Tuning a minibinder against a Frankia acetyltransferase

The surface covered by this 77-residue minibinder belongs to a Frankia acetyltransferase, a ribosomal protein N-acetylase. It spans loops, helices and strands, and offers exposed backbone, nonpolar patches rich in leucine and proline, and an acidic corner. All structures and binding effects described here came from computation rather than measurement.

Target sequence: MVKPTRGEIRGGVKGVEGSRMDHGGRSSAGIVAEPALRGPRLVLRPLTVAGIGALRAGRCGELESLTGTRITAAIHPPPLLDAALGPVRNRSLTESAAAGWWTWLAVERATGTAVASPGLGGPPDADGCVTFGQTTFAGHTGRGYAVESGCLLLDWAFREPRVRRALMTLPPHAGVALAVAARLGFTTIGRAEDDEVGELVLLERTCRTA

Starting binder: SEEEQERFEEELAEELIRRYKRVMADYGIEPGSEEYEFNMRVLRRMLRIGREAKADTNEEYKEILEELFGSGDIVIV

Here is the predicted structure of the unmutated complex.
Amino acid sequence: MVKPTRGEIRGGVKGVEGSRMDHGGRSSAGIVAEPALRGPRLVLRPLTVAGIGALRAGRCGELESLTGTRITAAIHPPPLLDAALGPVRNRSLTESAAAGWWTWLAVERATGTAVASPGLGGPPDADGCVTFGQTTFAGHTGRGYAVESGCLLLDWAFREPRVRRALMTLPPHAGVALAVAARLGFTTIGRAEDDEVGELVLLERTCRTA
Amino acid sequence: SEEEQERFEEELAEELIRRYKRVMADYGIEPGSEEYEFNMRVLRRMLRIGREAKADTNEEYKEILEELFGSGDIVIV
């Protein structure tokens, strides 16, 4: 696929008419200006509650409108298997979404195209644990975005002194995902049997740097 | 009515199933593969949880399913 050359897209919204500056997250934009995590090809920014909703619903046009990014593939939220068992887990998103402890959007700097969504399953719990998941959107797979975006987000999370552990849960047949997890510094710490979905592998990272 | 709510719930579930199958197809996840069957089990679990939540309105039910499907876990990397 030929990628358009459009220059770098910044996540901050600056209103041309009326000289609008961000109001600390009350604007209807789907993406938070800060924190912004910058890698060689990607800029990661937290999605707002509205942006997370559009991503979860798979509504590409809505997400484009809310974020100002280009969407060229079907969109999907990061897979946070433990979070998928409880719809109420995400009800406290309003304040913590802006702080970066939930869902992020990874945007390729050269094209302004959203290519992936890494995420955490909320702020660190009392034991210092966060959960981690990542989706690379179809059409953008096989290009190293999973590792690059995961490194950026996990390194950011581990700068918080309260974060002691990151956890992932994956099915044992997901060889590519398991390889990505290993490259992100995760190791297998156990297995579980779930009566509805089957065998799951629990993985952990405790190292503050990849 | 309750009949109208049941119809809404069935139609929404069918729509979400079709969406999930399109997503798997976009990732080259073939019917019959372990990956496909795992994801279908997750999908069925999410639909069960949604029905058991006993939403009071169609809008509440839709919101519950969208949260579940947004947290639903097609494992793609």

Each mutant was built from, and compared with, the best design up to that point, called the parent sequence.

The first mutant had leucine in place of Val23, a residue in the binder's first helix that rested against the target's His76. With this replacement, predicted binding improved, and leucine was kept. It still touched His76, while the binder's Arg19 gained a hydrogen bond to the backbone of target Ile75. The longer side chain may have seated the helix better.

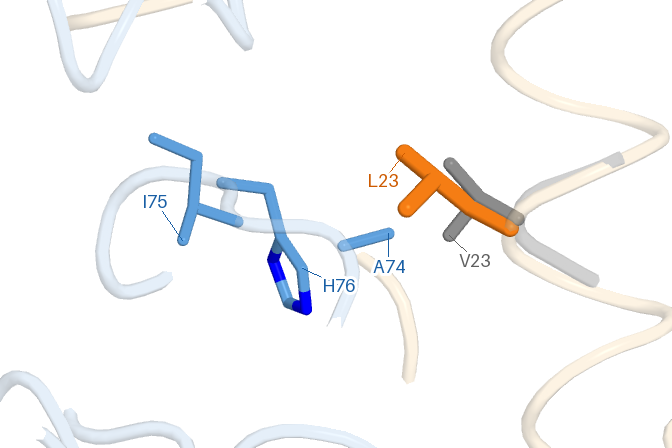
Leucine in place of Val23 near target Ala74, Ile75 and His76, with the old side chain gray, the new one orange and target residues blue. Dashes in these pictures mark polar contacts in a single prediction; the text follows the consensus of the predictions, so the two can differ.

Next came phenylalanine in place of Arg19, which hydrogen-bonded to the target backbone at Arg56 and Ile75, and tyrosine in place of third-helix Gly72, which grazed target Leu80 and Leu81. Binding-wise, the mutant was predicted to be impaired, and it was dropped. Phe19 met target Gly58, and Tyr72 lay against target Leu81, Leu85, Gly86 and Val88. The added packing perhaps failed to repay the lost hydrogen bonds, though either replacement could have been responsible.

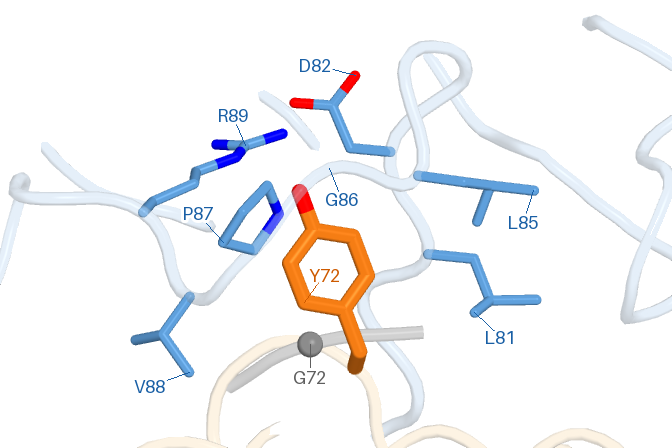
Tyrosine in place of Gly72, near target Leu81, Leu85, Gly86 and Val88.

In the binder's tail, leucine went in place of Asp73, which brushed target Leu81 and Ala84, and asparagine in place of Val75, which touched Leu81. Once both were introduced, the modeled interaction strengthened, and they joined the parent sequence. Leu73 reached target His76, and Asn75 target Leu170. Removing a charge beside nonpolar surface plausibly helped.

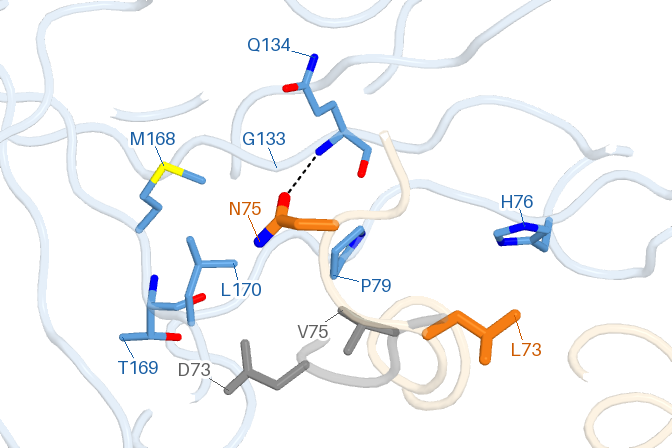
Leucine in place of Asp73 and asparagine in place of Val75 near target His76 and Leu170, with the old binder overlaid on the new pose.

Another mutant combined glutamate in place of Arg18, glutamine in place of Met46, threonine in place of Asn75 and proline in place of Ile76. Arg18 had no steady partner, Met46 skimmed target Ala84, Asn75 touched target Leu170, and Ile76 shared a backbone hydrogen bond with target Thr136. Modeling suggested that the binder gained affinity, so all four were carried forward. Yet that bond disappeared, and the new residues made faint contact at most, leaving the gain unexplained.

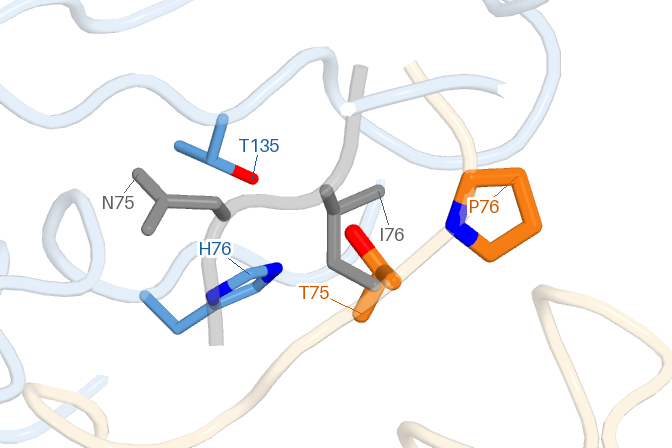
Threonine in place of Asn75 and proline in place of Ile76 near target His76 and Thr135, with the old binder overlaid on the new pose.

Phenylalanine was then tried in place of Tyr27. This first-helix tyrosine nestled among target His76, Phe137, Ala138 and Thr141, hydrogen-bonding to His76, Thr135 and the backbone of Thr136 and Ala138. What happened to predicted binding was that it went down, so tyrosine stayed. The new ring still packed extensively but made none of those bonds, which suggested that the hydroxyl mattered.

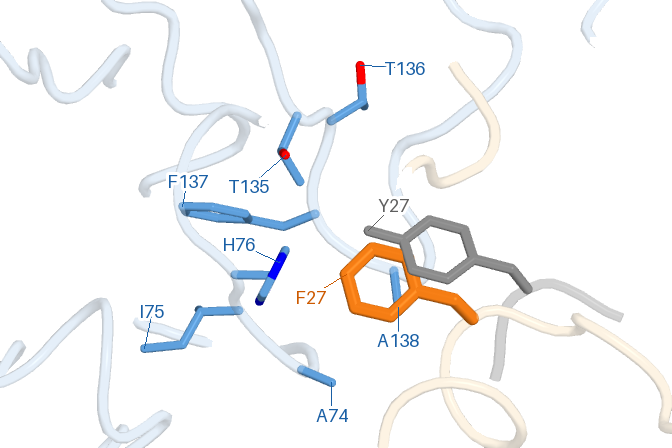
Phenylalanine in place of Tyr27, near target His76, Thr135, Phe137 and Ala138.

The next mutant put tyrosine in place of Arg19, alanine in place of Val42, glutamine in place of Ala53 and proline in place of Glu66. Arg19 bonded to target backbone, Val42 and Glu66 touched target Val197 and Ala57 respectively, and Ala53 grazed target Val88. For this set, computed binding went down, and the parent sequence stood. The pose shifted, and Tyr19 retained only arginine's bond to target Ile75. Lost bonds or a proline straining the third helix could have contributed.

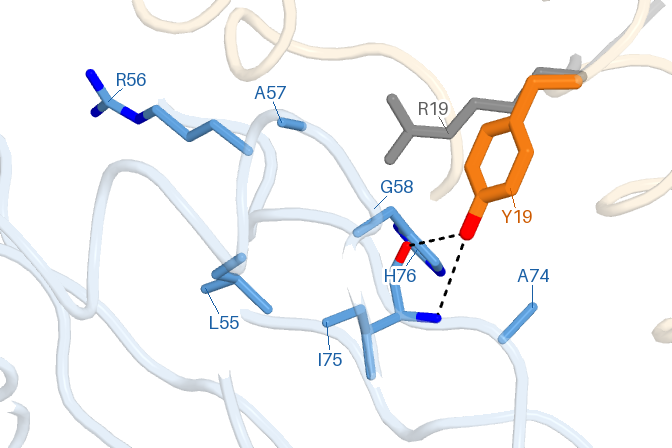
Tyrosine in place of Arg19, near target Arg56, Ala57, Gly58 and Ile75.

In the second helix, leucine went in place of Glu35, which touched target His173, and serine in place of Val42, which touched target Val197. As for predicted binding, it was essentially unaffected, and neither was kept. Both contacts loosened while the binder's Ile74 picked up target Leu170, so they were perhaps dispensable or compensated.

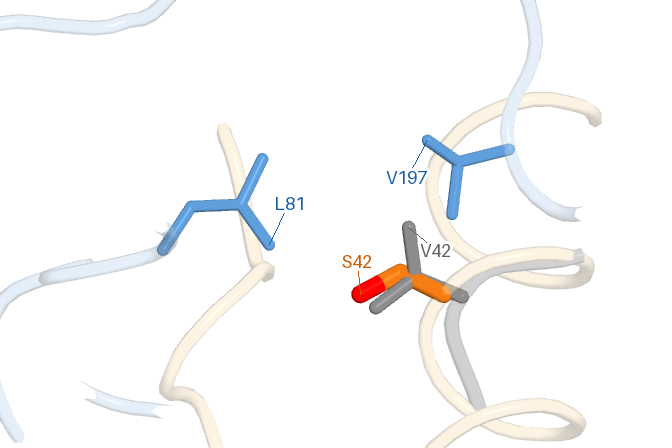
Serine in place of Val42, near target Leu81 and Val197.

Glutamate was tested in place of Tyr27, whose ring and hydroxyl engaged the target around His76 and Thr135. In binding terms, the modeled mutant was impaired, and it was discarded. Glu27 held on to target Ala138 alone. A polar tip without the ring was apparently not enough for this site.

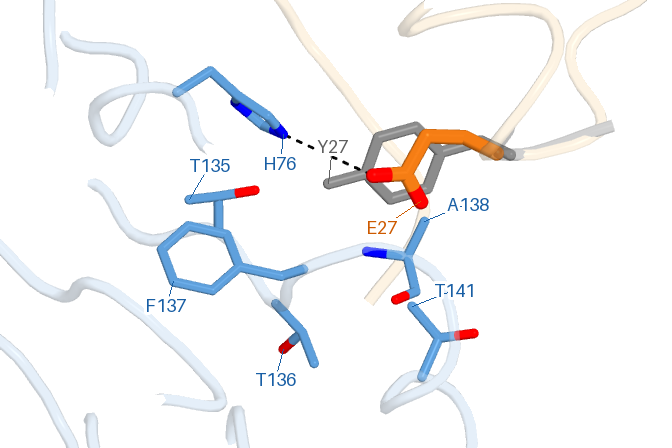
Glutamate in place of Tyr27, near target His76, Thr135, Phe137 and Ala138.

Then came phenylalanine in place of Arg41, a second-helix residue that lay against target Val197 and hydrogen-bonded to its backbone. Once it was introduced, the predicted interaction weakened sharply, and arginine was retained. The binder adopted a different pose, with Phe41 against target Leu80, Pro171, Val197 and Leu200. Swapping a directional bond for a greasy ring may have pulled the interface out of register.

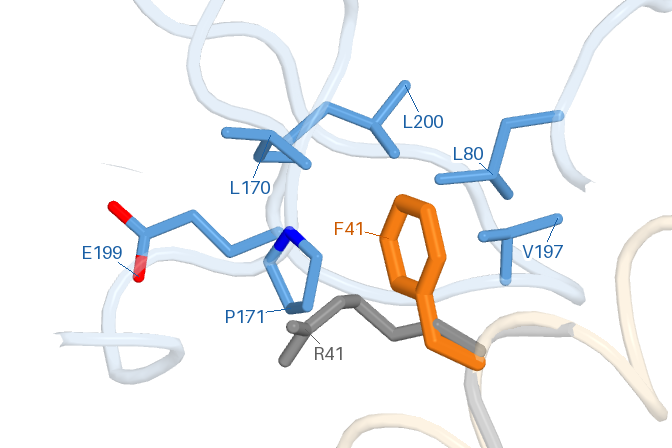
Phenylalanine in place of Arg41 near target Leu80, Pro171, Val197 and Leu200, with the old binder overlaid on the new pose.

Glutamine in place of Glu66, which touched target Ala57, was paired with leucine in place of Ile74, which sat against target Pro79, Leu81 and Pro171. Modeling suggested that the binder roughly retained its affinity, and the parent sequence stayed. Gln66 kept its contact, Leu74 moved to target His76, and the binder's Leu73 took up Pro171. The tail's nonpolar residues seemed able to share the work.

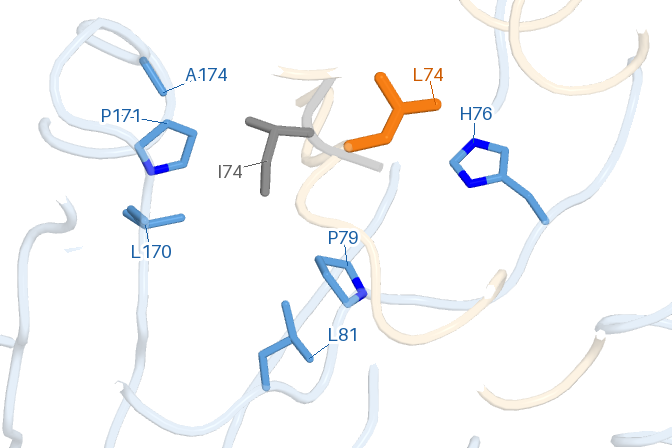
Leucine in place of Ile74, near target His76, Pro79, Leu81 and Pro171.

Another pair was phenylalanine in place of Leu23, which touched target Ala74 and His76, and histidine in place of second-helix Phe38, which fitted among target Leu81, Pro171, His173, Val197 and Leu200. What followed was a drop in predicted binding, and both were rejected. Phe23 kept leucine's partners, but His38 held only Pro171. A more polar ring probably suited this largely hydrophobic patch less well, although the binder's Arg19 also lost its bond to target Ile75.

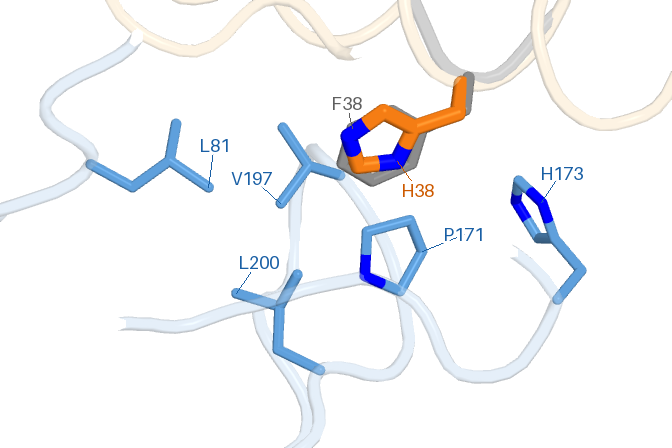
Histidine in place of Phe38, near target Leu81, Pro171, His173, Val197 and Leu200.

Tyrosine went in place of second-helix Ile49, which touched target Val88, along with methionine in place of Glu66, beside target Ala57. Here, computed binding stayed about put, and neither was adopted. Tyr49 only skimmed target Leu85, and Met66 preserved the Ala57 contact, so the added bulk apparently found little to grip.

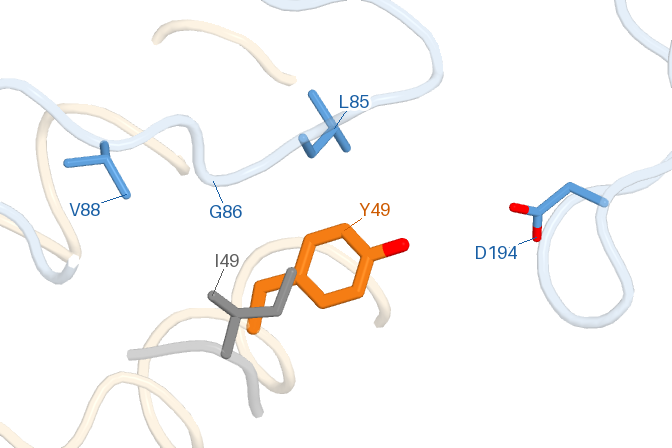
Tyrosine in place of Ile49, near target Leu85, Gly86 and Val88.

A further mutant carried glutamate in place of Asp26, phenylalanine in place of Tyr27, isoleucine in place of Val42 and lysine in place of Leu68. Asp26 grazed target Ala74 and Ala138, Tyr27 made its hydrogen bonds, Val42 touched target Val197, and Leu68 brushed target Ala84. With this combination, predicted binding was largely unaffected, and the parent sequence remained. Phe27 again lacked the bonds, but Lys68 bonded to the target backbone at Ala83, Ala84 and Gly86, possibly offsetting the loss.

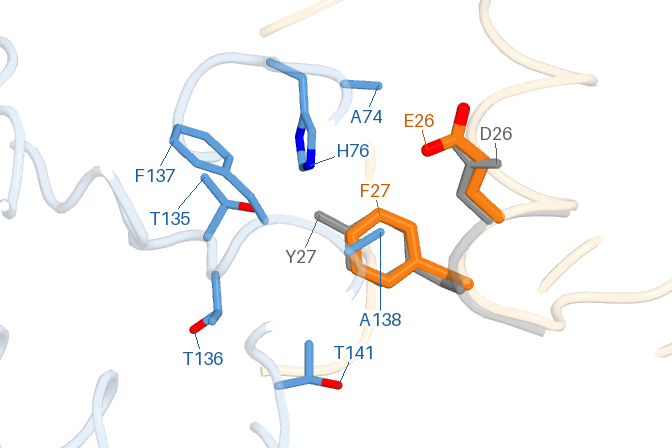
Glutamate in place of Asp26 and phenylalanine in place of Tyr27, near target Ala74, His76, Phe137 and Ala138.

Aspartate in place of Glu35, which touched target His173, came with threonine in place of Ile49, which touched target Val88. Binding-wise, the mutant was predicted to be improved, and it became the parent sequence. Asp35 hydrogen-bonded to His173, Thr49 kept Val88, and the binder's Gln46 bonded to the backbone of target Ala84. The shorter acid may have met the histidine at a better angle, but neither replacement was tested alone.

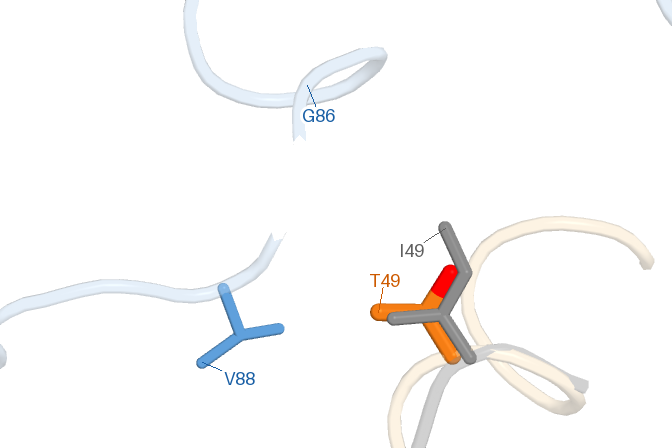
Threonine in place of Ile49, near target Gly86 and Val88.

Glutamate was put in place of Leu73, the tail residue leaning on target His76. Once it was introduced, the modeled interaction weakened greatly, so leucine stayed. Glu73 touched target Pro79 instead, the pose shifted, and the binder's Leu23, Tyr27 and Phe38 all lost some contact. Like the earlier removal of aspartate here, this suggested that the site disfavored an acid.

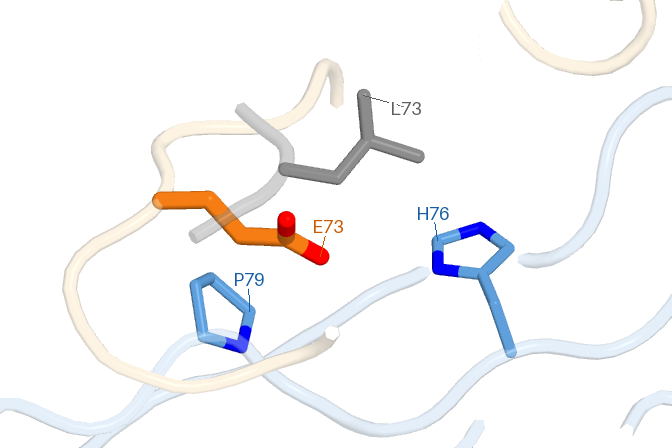
Glutamate in place of Leu73, near target His76 and Pro79.

The best design overall carried Glu18, Leu23, Asp35, Gln46, Thr49, Leu73, Thr75 and Pro76. It was predicted to bind far better than the starting binder, with a confidently modeled interface.

Its sequence: SEEEQERFEEELAEELIERYKRLMADYGIEPGSEDYEFNMRVLRRQLRTGREAKADTNEEYKEILEELFGSGLITPV

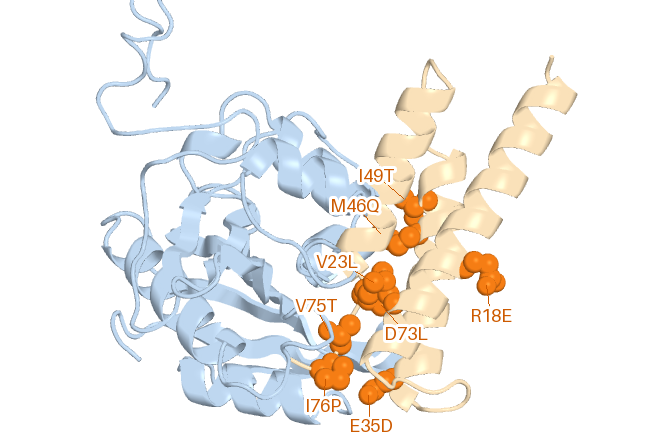
The final complex, with the target pale blue, the binder pale orange and side chains that differ from the start as orange spheres.

The predictions favored a binder that combined hydrogen bonds to this target's exposed backbone with well-placed nonpolar side chains. The clearest cases were binder Tyr27, offering both ring and hydroxyl, Arg41, bonding to the backbone of target Val197, and leucines at 23 and 73, against target His76. Combined replacements gave less direct support to Arg19 as a hydrogen bond donor, Phe38 in the hydrophobic patch and Asp35 beside target His173. The binder's Arg45 and Arg48 formed salt bridges with the acidic corner around target Glu196, but were never varied.

Binder positions 42, 49, 66 and 74 appeared more tolerant. The predictions argued against an acid at 73, against stripping Tyr27 of its ring or hydroxyl, and against trading backbone-bonding arginines for aromatic rings, even when those rings found packing of their own.